The target is the epoxyqueuosine reductase QueH from Actinomycetota.

Target sequence: MQFHGDDKNGSGLVPSSRTPLLLHACCGPCSIEPVELLRREGFEPTICWTNPNIQPVAEHDRRLATLRAWAADVAHVDVIVAGDNRSAWETGVAPHGFDRAARCRACYALRLAEACRTARELGFTHISTTLAVSPYQLFETCGDVLAKTAAAYGLTPVWRDFRPYYPEATRTSRDLGMYRQNYCGCRFSAAEAAVERHEARDRRKAEREAAHAAASVAAAR

Starting minibinder: DDDDEEELFAFMEKYMEGLNPDEQKMAKRVLRVFFKMKNDDDDDEEEDRKEFLEVFSRLADEGQSKAFQEFAKEFLEDFGDEFLKN

Here is the predicted structure of the unmutated complex.
Amino acid sequence: MQFHGDDKNGSGLVPSSRTPLLLHACCGPCSIEPVELLRREGFEPTICWTNPNIQPVAEHDRRLATLRAWAADVAHVDVIVAGDNRSAWETGVAPHGFDRAARCRACYALRLAEACRTARELGFTHISTTLAVSPYQLFETCGDVLAKTAAAYGLTPVWRDFRPYYPEATRTSRDLGMYRQNYCGCRFSAAEAAVERHEARDRRKAEREAAHAAASVAAAR
Amino acid sequence: DDDDEEELFAFMEKYMEGLNPDEQKMAKRVLRVFFKMKNDDDDDEEEDRKEFLEVFSRLADEGQSKAFQEFAKEFLEDFGDEFLKN
């Protein structure tokens, strides 16, 4: 049969010829959909962890442990822990402080450059990131930084919009009982997230009160 | 309390000029949040109050600028106990 001539490779479901790819990962939940989707595209991801932005250190270690457990037990994906240069983060990223656009650009650049260096040292030719899975990240900035750092290291960037899969990633991470953080990672993002949660709650409360007032006026007519 | 609002305004005047524009925006947002939480009689917000105090304690020690570190430190000193009593 003509269909069976090319199927001598063995597994049948997971071709041994998938293209190796280094995937920078920022957390366990944000890796779930990218790993599956990249495999469907013919890549075989290896996760690279380099996230000196995550504070405090206990939070960093918890996120890494969560990712390692998922990668080993569920995804069956190798994890490489690359350099974690907290001093470079404090020198190059922290001075931007609450200038979120400049801070996050510098943060992505630091982390993706280390991931690209790791990819080059280990013989990878393709690089991607989970950094902008959440709709609350600076998606366009992250894509620009990935393209520039990959080019500087002679790597092929695999940039995909994973944001449509965020609701599924959230549901799956809950079903697996994974630790789920409530801020990006750095102390400035912790402050931003805390303030944003309160402001959002206040807006919803005000909207409900306005809706009740409008309904009462309409009913009196 | 009217005395609390006047004290908050004096605090803002004292420390806002030392902050850069992005720091000033964040400081104003934080002060507005604290003011609303302090005047809100819904006690379900205790965890949110703890969260804000923990965030600002961290920034008082590890903030980006000396001016913002001083802002956070003085805020915790002047308002922290009152904030938790409610």
């Amino acid at each position: 049969m003509q269909f069976h001539g090319d199927d001598k490779n063995g597994s049948g479901l997971v071709p041994s010829s998938r293209t190796p790819l280094l995937l920078h990962a920022c957390c366990g939940p944000c890796s779930i959909e990218p790993v599956e989707l990249l495999r469907r595209e013919g890549f075989e991801p290896t996760i690279c962890w380099t996230n000196p932005n995550i504070q405090p250190v206990a939070e960093h270690d918890r996120r890494l442990a969560t990712l390692r457990a998922w990668a080993a037990d569920v995804a069956h994906v190798d994890v490489i822990v690359a350099g974690d240069n907290r001093s470079a983060w404090e020198t190059g990223v922290a001075p931007h402080g609450f200038d979120r656009a400049a801070r996050c650009r510098a943060c992505y650049a630091l982390r993706l450059a280390e991931a690209c260096r790791t990819a080059r040292e280990l013989g990878f030719t393709h690089i991607s990131t989970t950094l902008a899975v959440s709709p609350y990240q600076l998606f366009e900035t992250c894509g620009d930084v990935l393209a520039k750092t990959a080019a500087a290291y002679g790597l092929t960037p695999v940039w995909r919009d994973f944001r449509p899969y965020y609701p599924e990633a959230t549901r799956t991470s809950r079903d697996l009982g994974m630790y789920r953080q409530n801020y990006c990672g750095c102390r400035f993002s912790a402050a931003e997230a805390a303030v944003e949660r309160h402001e959002a709650r206040d807006r919803r409360k005000a909207e409900r009160e306005a809706a009740h007032a409008a309904a009462s006026v309409a009913a009196a007519r | 309390d009217d005395d609390d609002e006047e004290e908050l305004f004096a605090f803002m005047e004292k420390y806002m000029e030392g902050l850069n524009p992005d720091e000033q925006k964040m400081a104003k947002r934080v002060l507005r949040v604290f003011f609303k939480m302090k005047n809100d009689d819904d006690d379900d917000e205790e965890e949110d109050r703890k969260e804000f105090l923990e965030v600002f304690s961290r920034l008082a020690d590890e903030g980006q600028s000396k001016a913002f570190q001083e802002f956070a430190k003085e805020f915790l000193e002047d308002f922290g106990d009152e904030f938790l009593k409610n």

All structures and changes in binding described here are computational predictions, and none has been checked by experiment.

Round 1 makes Arg29Trp + Met37Phe + Leu59Phe in the binder. On helix 2, Arg29 rests against target Val195 and pairs with Glu199, while Met37 touches His198. On helix 3, Leu59 meets target Phe98, Arg187 and Phe188. The variant is a far poorer predicted binder than the starting design. It has no reliable pose, so a lost salt bridge and crowding by the new rings are only possible explanations.

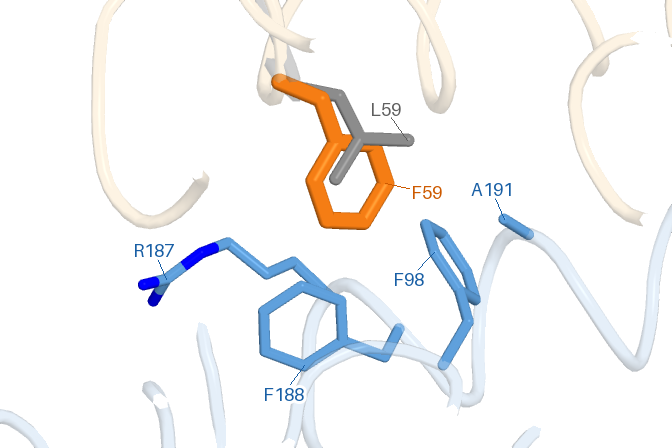
Leu59Phe overlaid on the starting pose near target Phe98, Arg187 and Phe188, with the old side chain gray, the new one orange and target residues blue. Throughout, dashed lines are the polar contacts of just the one model drawn; a bond that most other predictions lack is treated as absent in the text.

Round 2 tries Arg29Tyr + Glu51Gln + Gly63Tyr. Arg29 and Glu51 form salt bridges to target Glu199 and Arg197 respectively, and Gly63 sits in a loop without lasting contact. Again the result is a much poorer predicted binder that cannot be placed with confidence. Neutralizing both charged residues may be costly, as may replacing a flexible glycine.

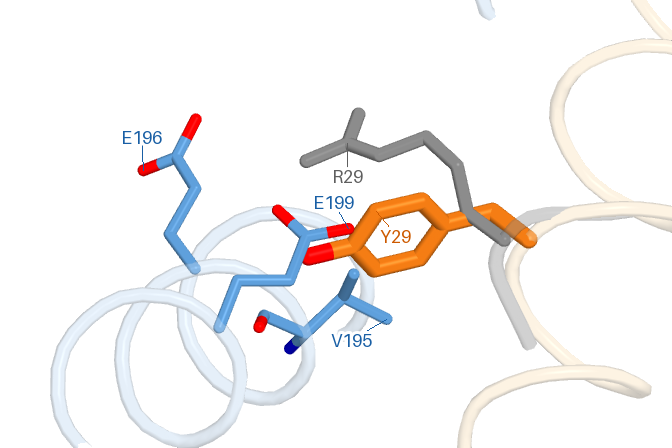
Arg29Tyr overlaid on the starting pose near target Val195 and Glu199.

Round 3 combines Met26Tyr + Leu59Phe + Phe68Trp. All three original residues touch target Phe98, and Met26 also reaches Glu192. This is a far poorer predicted binder. Tyr26 adds Val195 and a hydrogen bond to the backbone of Ala191, and Trp68 stays on Phe98, but Phe59 loses Phe98 and Phe188. Enlarging all three neighbors at once may overfill the space.

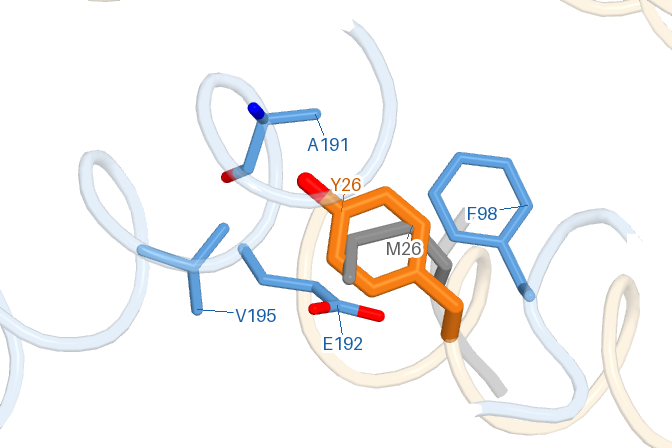
Met26Tyr beside target Phe98, Ala191, Glu192 and Val195.

Round 4 brings Arg29Lys + Asp40Asn + Leu59Phe. Arg29 pairs with target Glu199, the loop residue Asp40 pairs with Lys205, and Leu59 lies against Phe98, Arg187 and Phe188. Predicted binding is about unchanged, so the starting design remains the current lead. Both salt bridges go, while Lys29 keeps Val195 and Phe59 adds Ala191 to the leucine's partners. Neither bridge looks essential, and Leu59Phe alone is unlikely to explain the earlier losses.

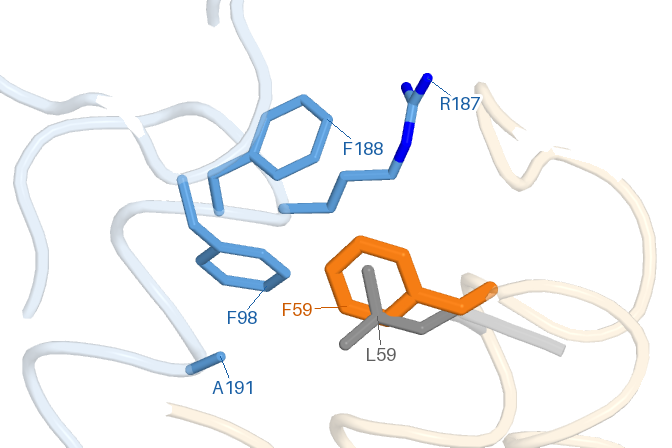
Leu59Phe among target Phe98, Arg187, Phe188 and Ala191.

Round 5 tests Met26Phe + Gln64Ser + Glu74Lys. Met26 touches target Phe98 and Glu192. In a loop, Gln64 hydrogen-bonds to the backbone of Pro95 and touches Gly97 and Phe188, while Glu74 on helix 4 is off the interface. The variant is a better predicted binder and becomes the current lead, carrying all three substitutions forward. Phe26 spans Phe98, Ala191, Glu192 and Val195, Ser64 keeps only Phe188, and Lys74 makes no contact. A ring covering this largely nonpolar patch is a plausible gain, but Tyr26 reached the same residues in a poorer design, and no substitution is isolated.

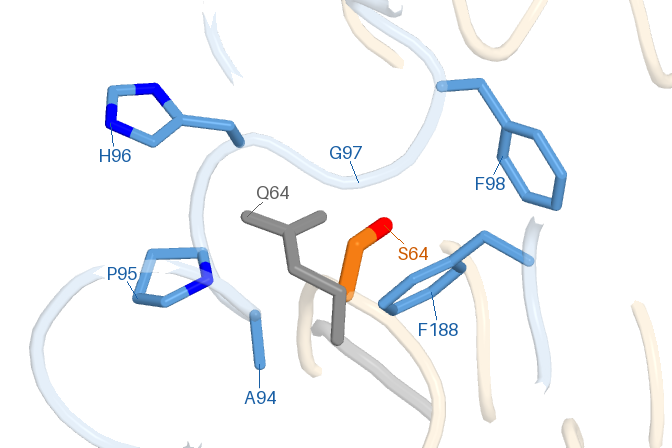
Gln64Ser near target Pro95, Gly97 and Phe188.

Round 6 introduces Asp22Glu + Asp48Glu + Glu62Ser. Asp22 touches target Phe98 and the like-charged Asp99, Asp48 lies against His198, and Glu62 makes a backbone hydrogen bond to Arg187. The outcome is neither a better nor a poorer predicted binder, and the current lead stays. Glu22 avoids the close charge pairing, Glu48 bridges to Arg201, and Ser62 keeps the hydrogen bond, which evidently does not need a glutamate side chain.

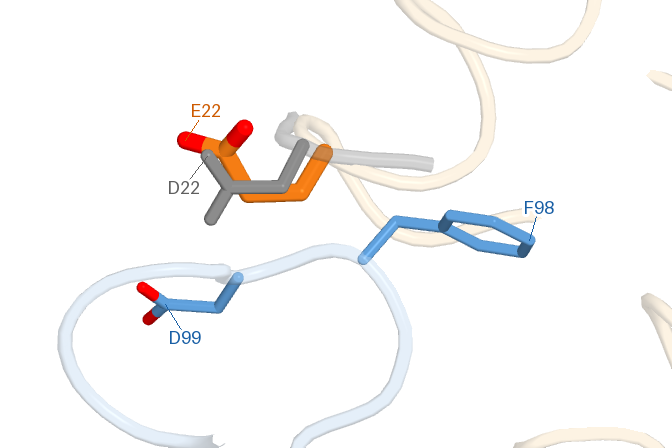
Asp22Glu beside target Phe98 and Asp99.

Round 7 makes Asp22Gln + Lys36Leu + Leu59Asp. Asp22 sits by target Phe98 and Asp99, Lys36 touches Asp202, and Leu59 contacts Arg187 and Phe188. A poorer predicted binder results. Gln22 keeps only Asp99, Leu36 stays on Asp202, and Asp59 leaves both of the leucine's partners for Phe98. A carboxylate against an aromatic ring is probably a poor fit, as is a leucine beside an acid.

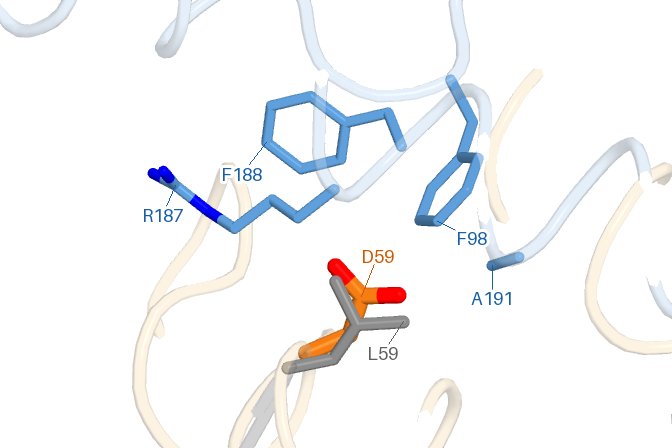
Leu59Asp near target Phe98, Arg187 and Phe188.

Round 8 tries Lys36His + Arg58Tyr + Gly63Ile. Lys36 touches target Asp202, Arg58 touches Pro56, and Gly63 just grazes Phe188. Compared with the current lead, this is a poorer predicted binder. His36 retains Asp202, Tyr58 moves to Arg187, and Ile63 meets Phe98 and Phe188. Meanwhile, binder Leu59 and Ser64 both lose Phe188, and Leu59 also loses Arg187, suggesting that the new bulk displaces useful neighbors.

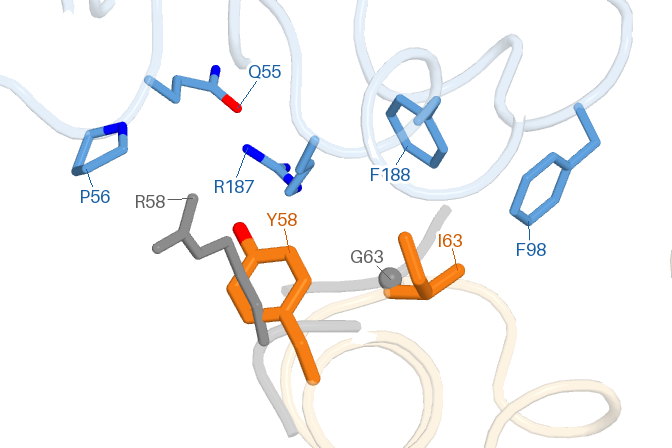
Arg58Tyr and Gly63Ile near target Pro56, Phe98, Arg187 and Phe188.

Round 9 combines Glu23Arg + Phe26Ala + Glu62Pro. Glu23 brushes target Phe98, Phe26 covers the patch from Phe98 to Val195, and Glu62 holds Arg187 through the backbone. The variant is a far poorer predicted binder, with no dependable pose. Alanine would leave that patch uncovered, and proline could distort the loop, so either might be responsible.

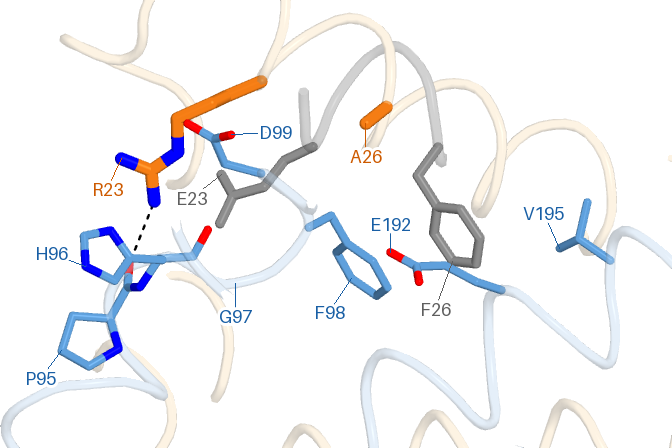
Phe26Ala and Glu23Arg near target Phe98, Asp99, Glu192 and Val195.

Round 10 tests Arg29Glu + Asp48Glu + Phe52Val. Arg29 engages target Val195 and Glu199, Asp48 touches His198, and Phe52 on helix 3 lies across Val195 and His198. It comes out a much poorer predicted binder. Glu48 pairs with Arg201, but Glu29 only skims Val195 and Val52 scarcely reaches Ala194. Since Asp48Glu was tolerated in round 6, the likelier causes are an acid placed near Glu199 and thinner packing around Val195.

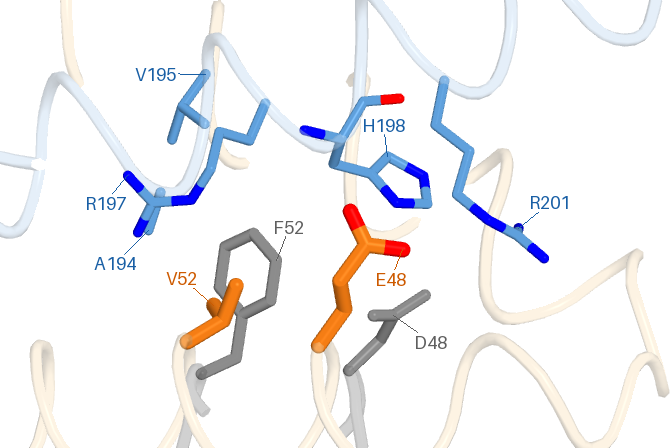
Asp48Glu and Phe52Val near target Ala194, Val195, His198 and Arg201.

Round 11 brings Glu23Gln + Asp43Glu + Phe52Leu. Glu23 has only marginal contact with target Phe98, the loop residue Asp43 has no stable partner, and Phe52 touches Val195 and His198. This too is a poorer predicted binder. Gln23 and Glu43 stay clear of the target, Leu52 merely grazes His198, and binder Glu45 loses its bridge to Arg201. Reduced packing at position 52 seems the most direct explanation.

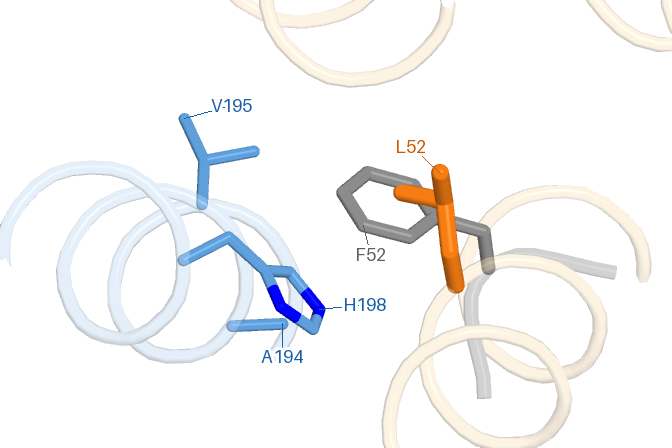
Phe52Leu beside target Ala194, Val195 and His198.

Round 12 makes Val33Met + Asp43Trp + Phe52Ile. Val33 and Phe52 both meet target His198, Phe52 also meets Val195, and Asp43 is free. Predicted binding holds roughly level, and the current lead is kept. Ile52 settles against Ala194, while Met33 and Trp43 both touch His198. A ring at 52 is therefore not indispensable, perhaps because the larger residues make up the lost coverage.

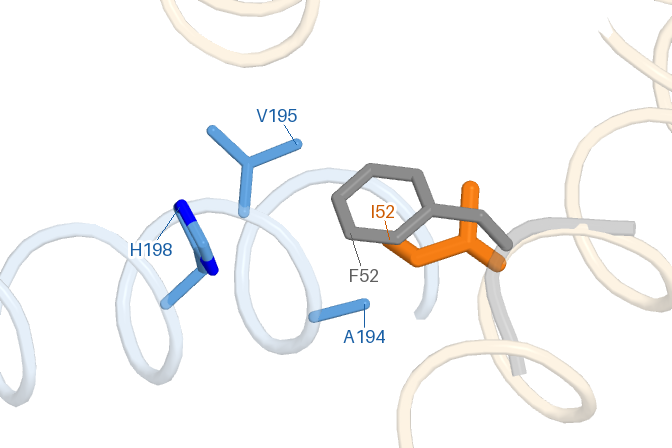
Phe52Ile beside target Ala194, Val195 and His198.

Round 13 introduces Val30Ala + Glu77Lys + Gly80Thr. Val30 on helix 2 lightly touches target Val195, and the other two sit on helix 4, away from the target. The variant is a better predicted binder and takes over as the current lead with all three substitutions. Ala30 still only grazes Val195, and Lys77 and Thr80 make no contact. Elsewhere, binder Asp48 gains a hydrogen bond to His198, Glu45 shifts from Arg201 to His198, Phe52 trades His198 for Ala194, and Lys36 leaves Asp202. These contacts do not clearly explain the gain, which may come from helix packing or overall charge.

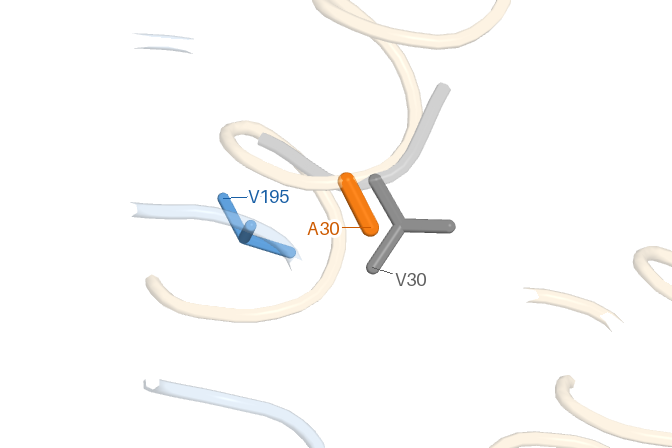
Val30Ala beside target Val195.

Round 14 tries Glu45Ala + Ser64Tyr + Phe68His. Glu45 touches target His198 close to the like-charged Asp202, Ser64 touches Phe188, and Phe68 touches Phe98. As a predicted binder it is on a par with the current lead, which stays. Ala45 leaves the interface, His68 keeps Phe98, and Tyr64 spreads over Ala94, Pro95, Gly97, Phe98 and Phe188. There seems to be room for a ring at 64, though the broader contact brings no net gain in this combination.

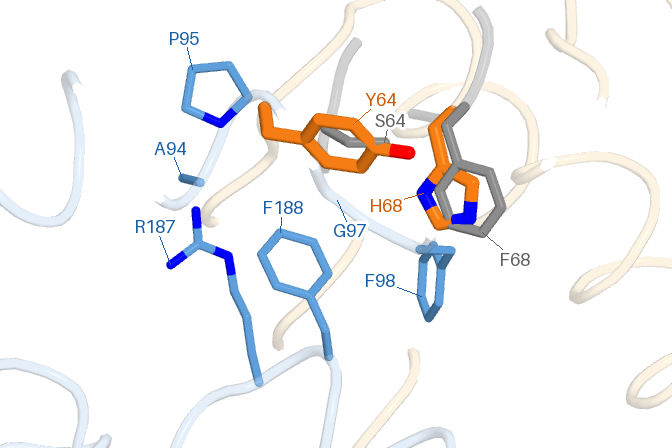
Ser64Tyr and Phe68His near target Pro95, Gly97, Phe98 and Phe188.

Round 15 tests Pro21Asp + Asp22Ser + Arg58Val. Pro21 has no target partner, Asp22 sits by target Phe98 and Asp99, and Arg58 skims Gln55, Pro56, Tyr183 and Ala190. Predicted binding shows no real change, and the substitutions are not kept. Asp21 stays free, Ser22 hydrogen-bonds to the backbone of Asp99, and Val58 touches Arg187 as binder Leu59 loses it. Either relieving the repulsion at Asp99 matters little or the other changes offset it.

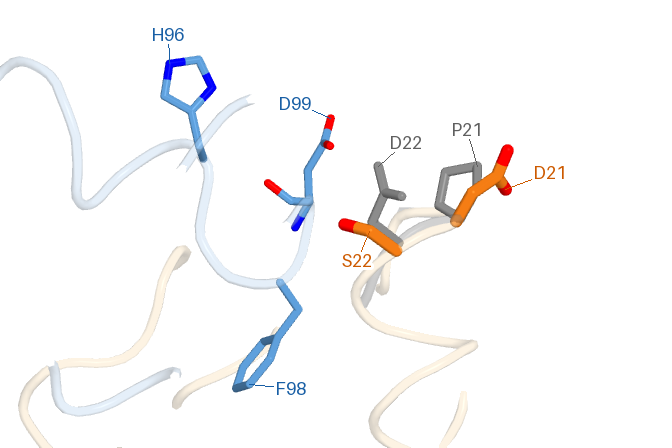
Asp22Ser and Pro21Asp near target Phe98 and Asp99.

The best design overall is the one from round 13, a far better predicted binder than the start, with a confidently modelled interface. It carries Met26Phe + Val30Ala + Gln64Ser + Glu74Lys + Glu77Lys + Gly80Thr.

Final sequence: DDDDEEELFAFMEKYMEGLNPDEQKFAKRALRVFFKMKNDDDDDEEEDRKEFLEVFSRLADEGSSKAFQEFAKKFLKDFTDEFLKN

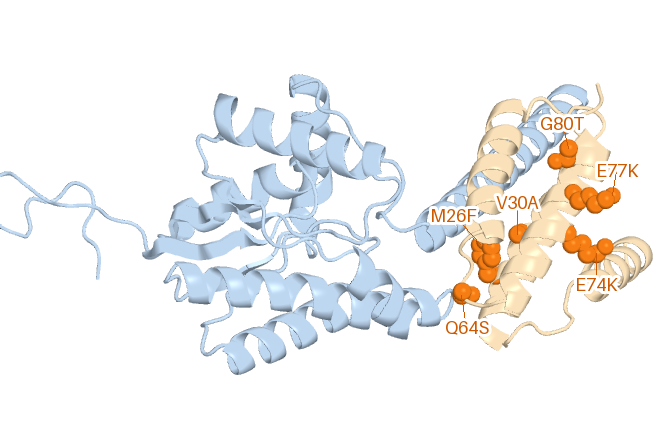
The final complex, with the target pale blue, the binder pale orange and side chains that differ from the start shown as orange spheres.

Against this target, the predictions favor nonpolar coverage of Phe98 and of the helix face from Phe188 to His198. Binder Phe26, Phe52 and Leu59 form the center, supported by Val33, Met37, Val55 and Phe68. Phenylalanine is the favored choice at 26 and 52, and position 59 suits leucine or, in the right company, phenylalanine. Around them, the best model keeps a positive residue at 29 facing target Glu199, acids at 40, 48 and 51 facing Lys205, Arg201 and Arg197, and a backbone hydrogen bond from 62 to Arg187. Positions 22 and 64 appear more permissive.

The predictions disfavor enlarging 26, 59 and 68 together, shrinking 26, or shrinking 52 without added packing nearby. They also go against designs with an aromatic or acidic residue at 29, aspartate at 59, proline at 62 or a bulky replacement for Gly63. Because every substitution was tested alongside others, these preferences remain inferences from combinations.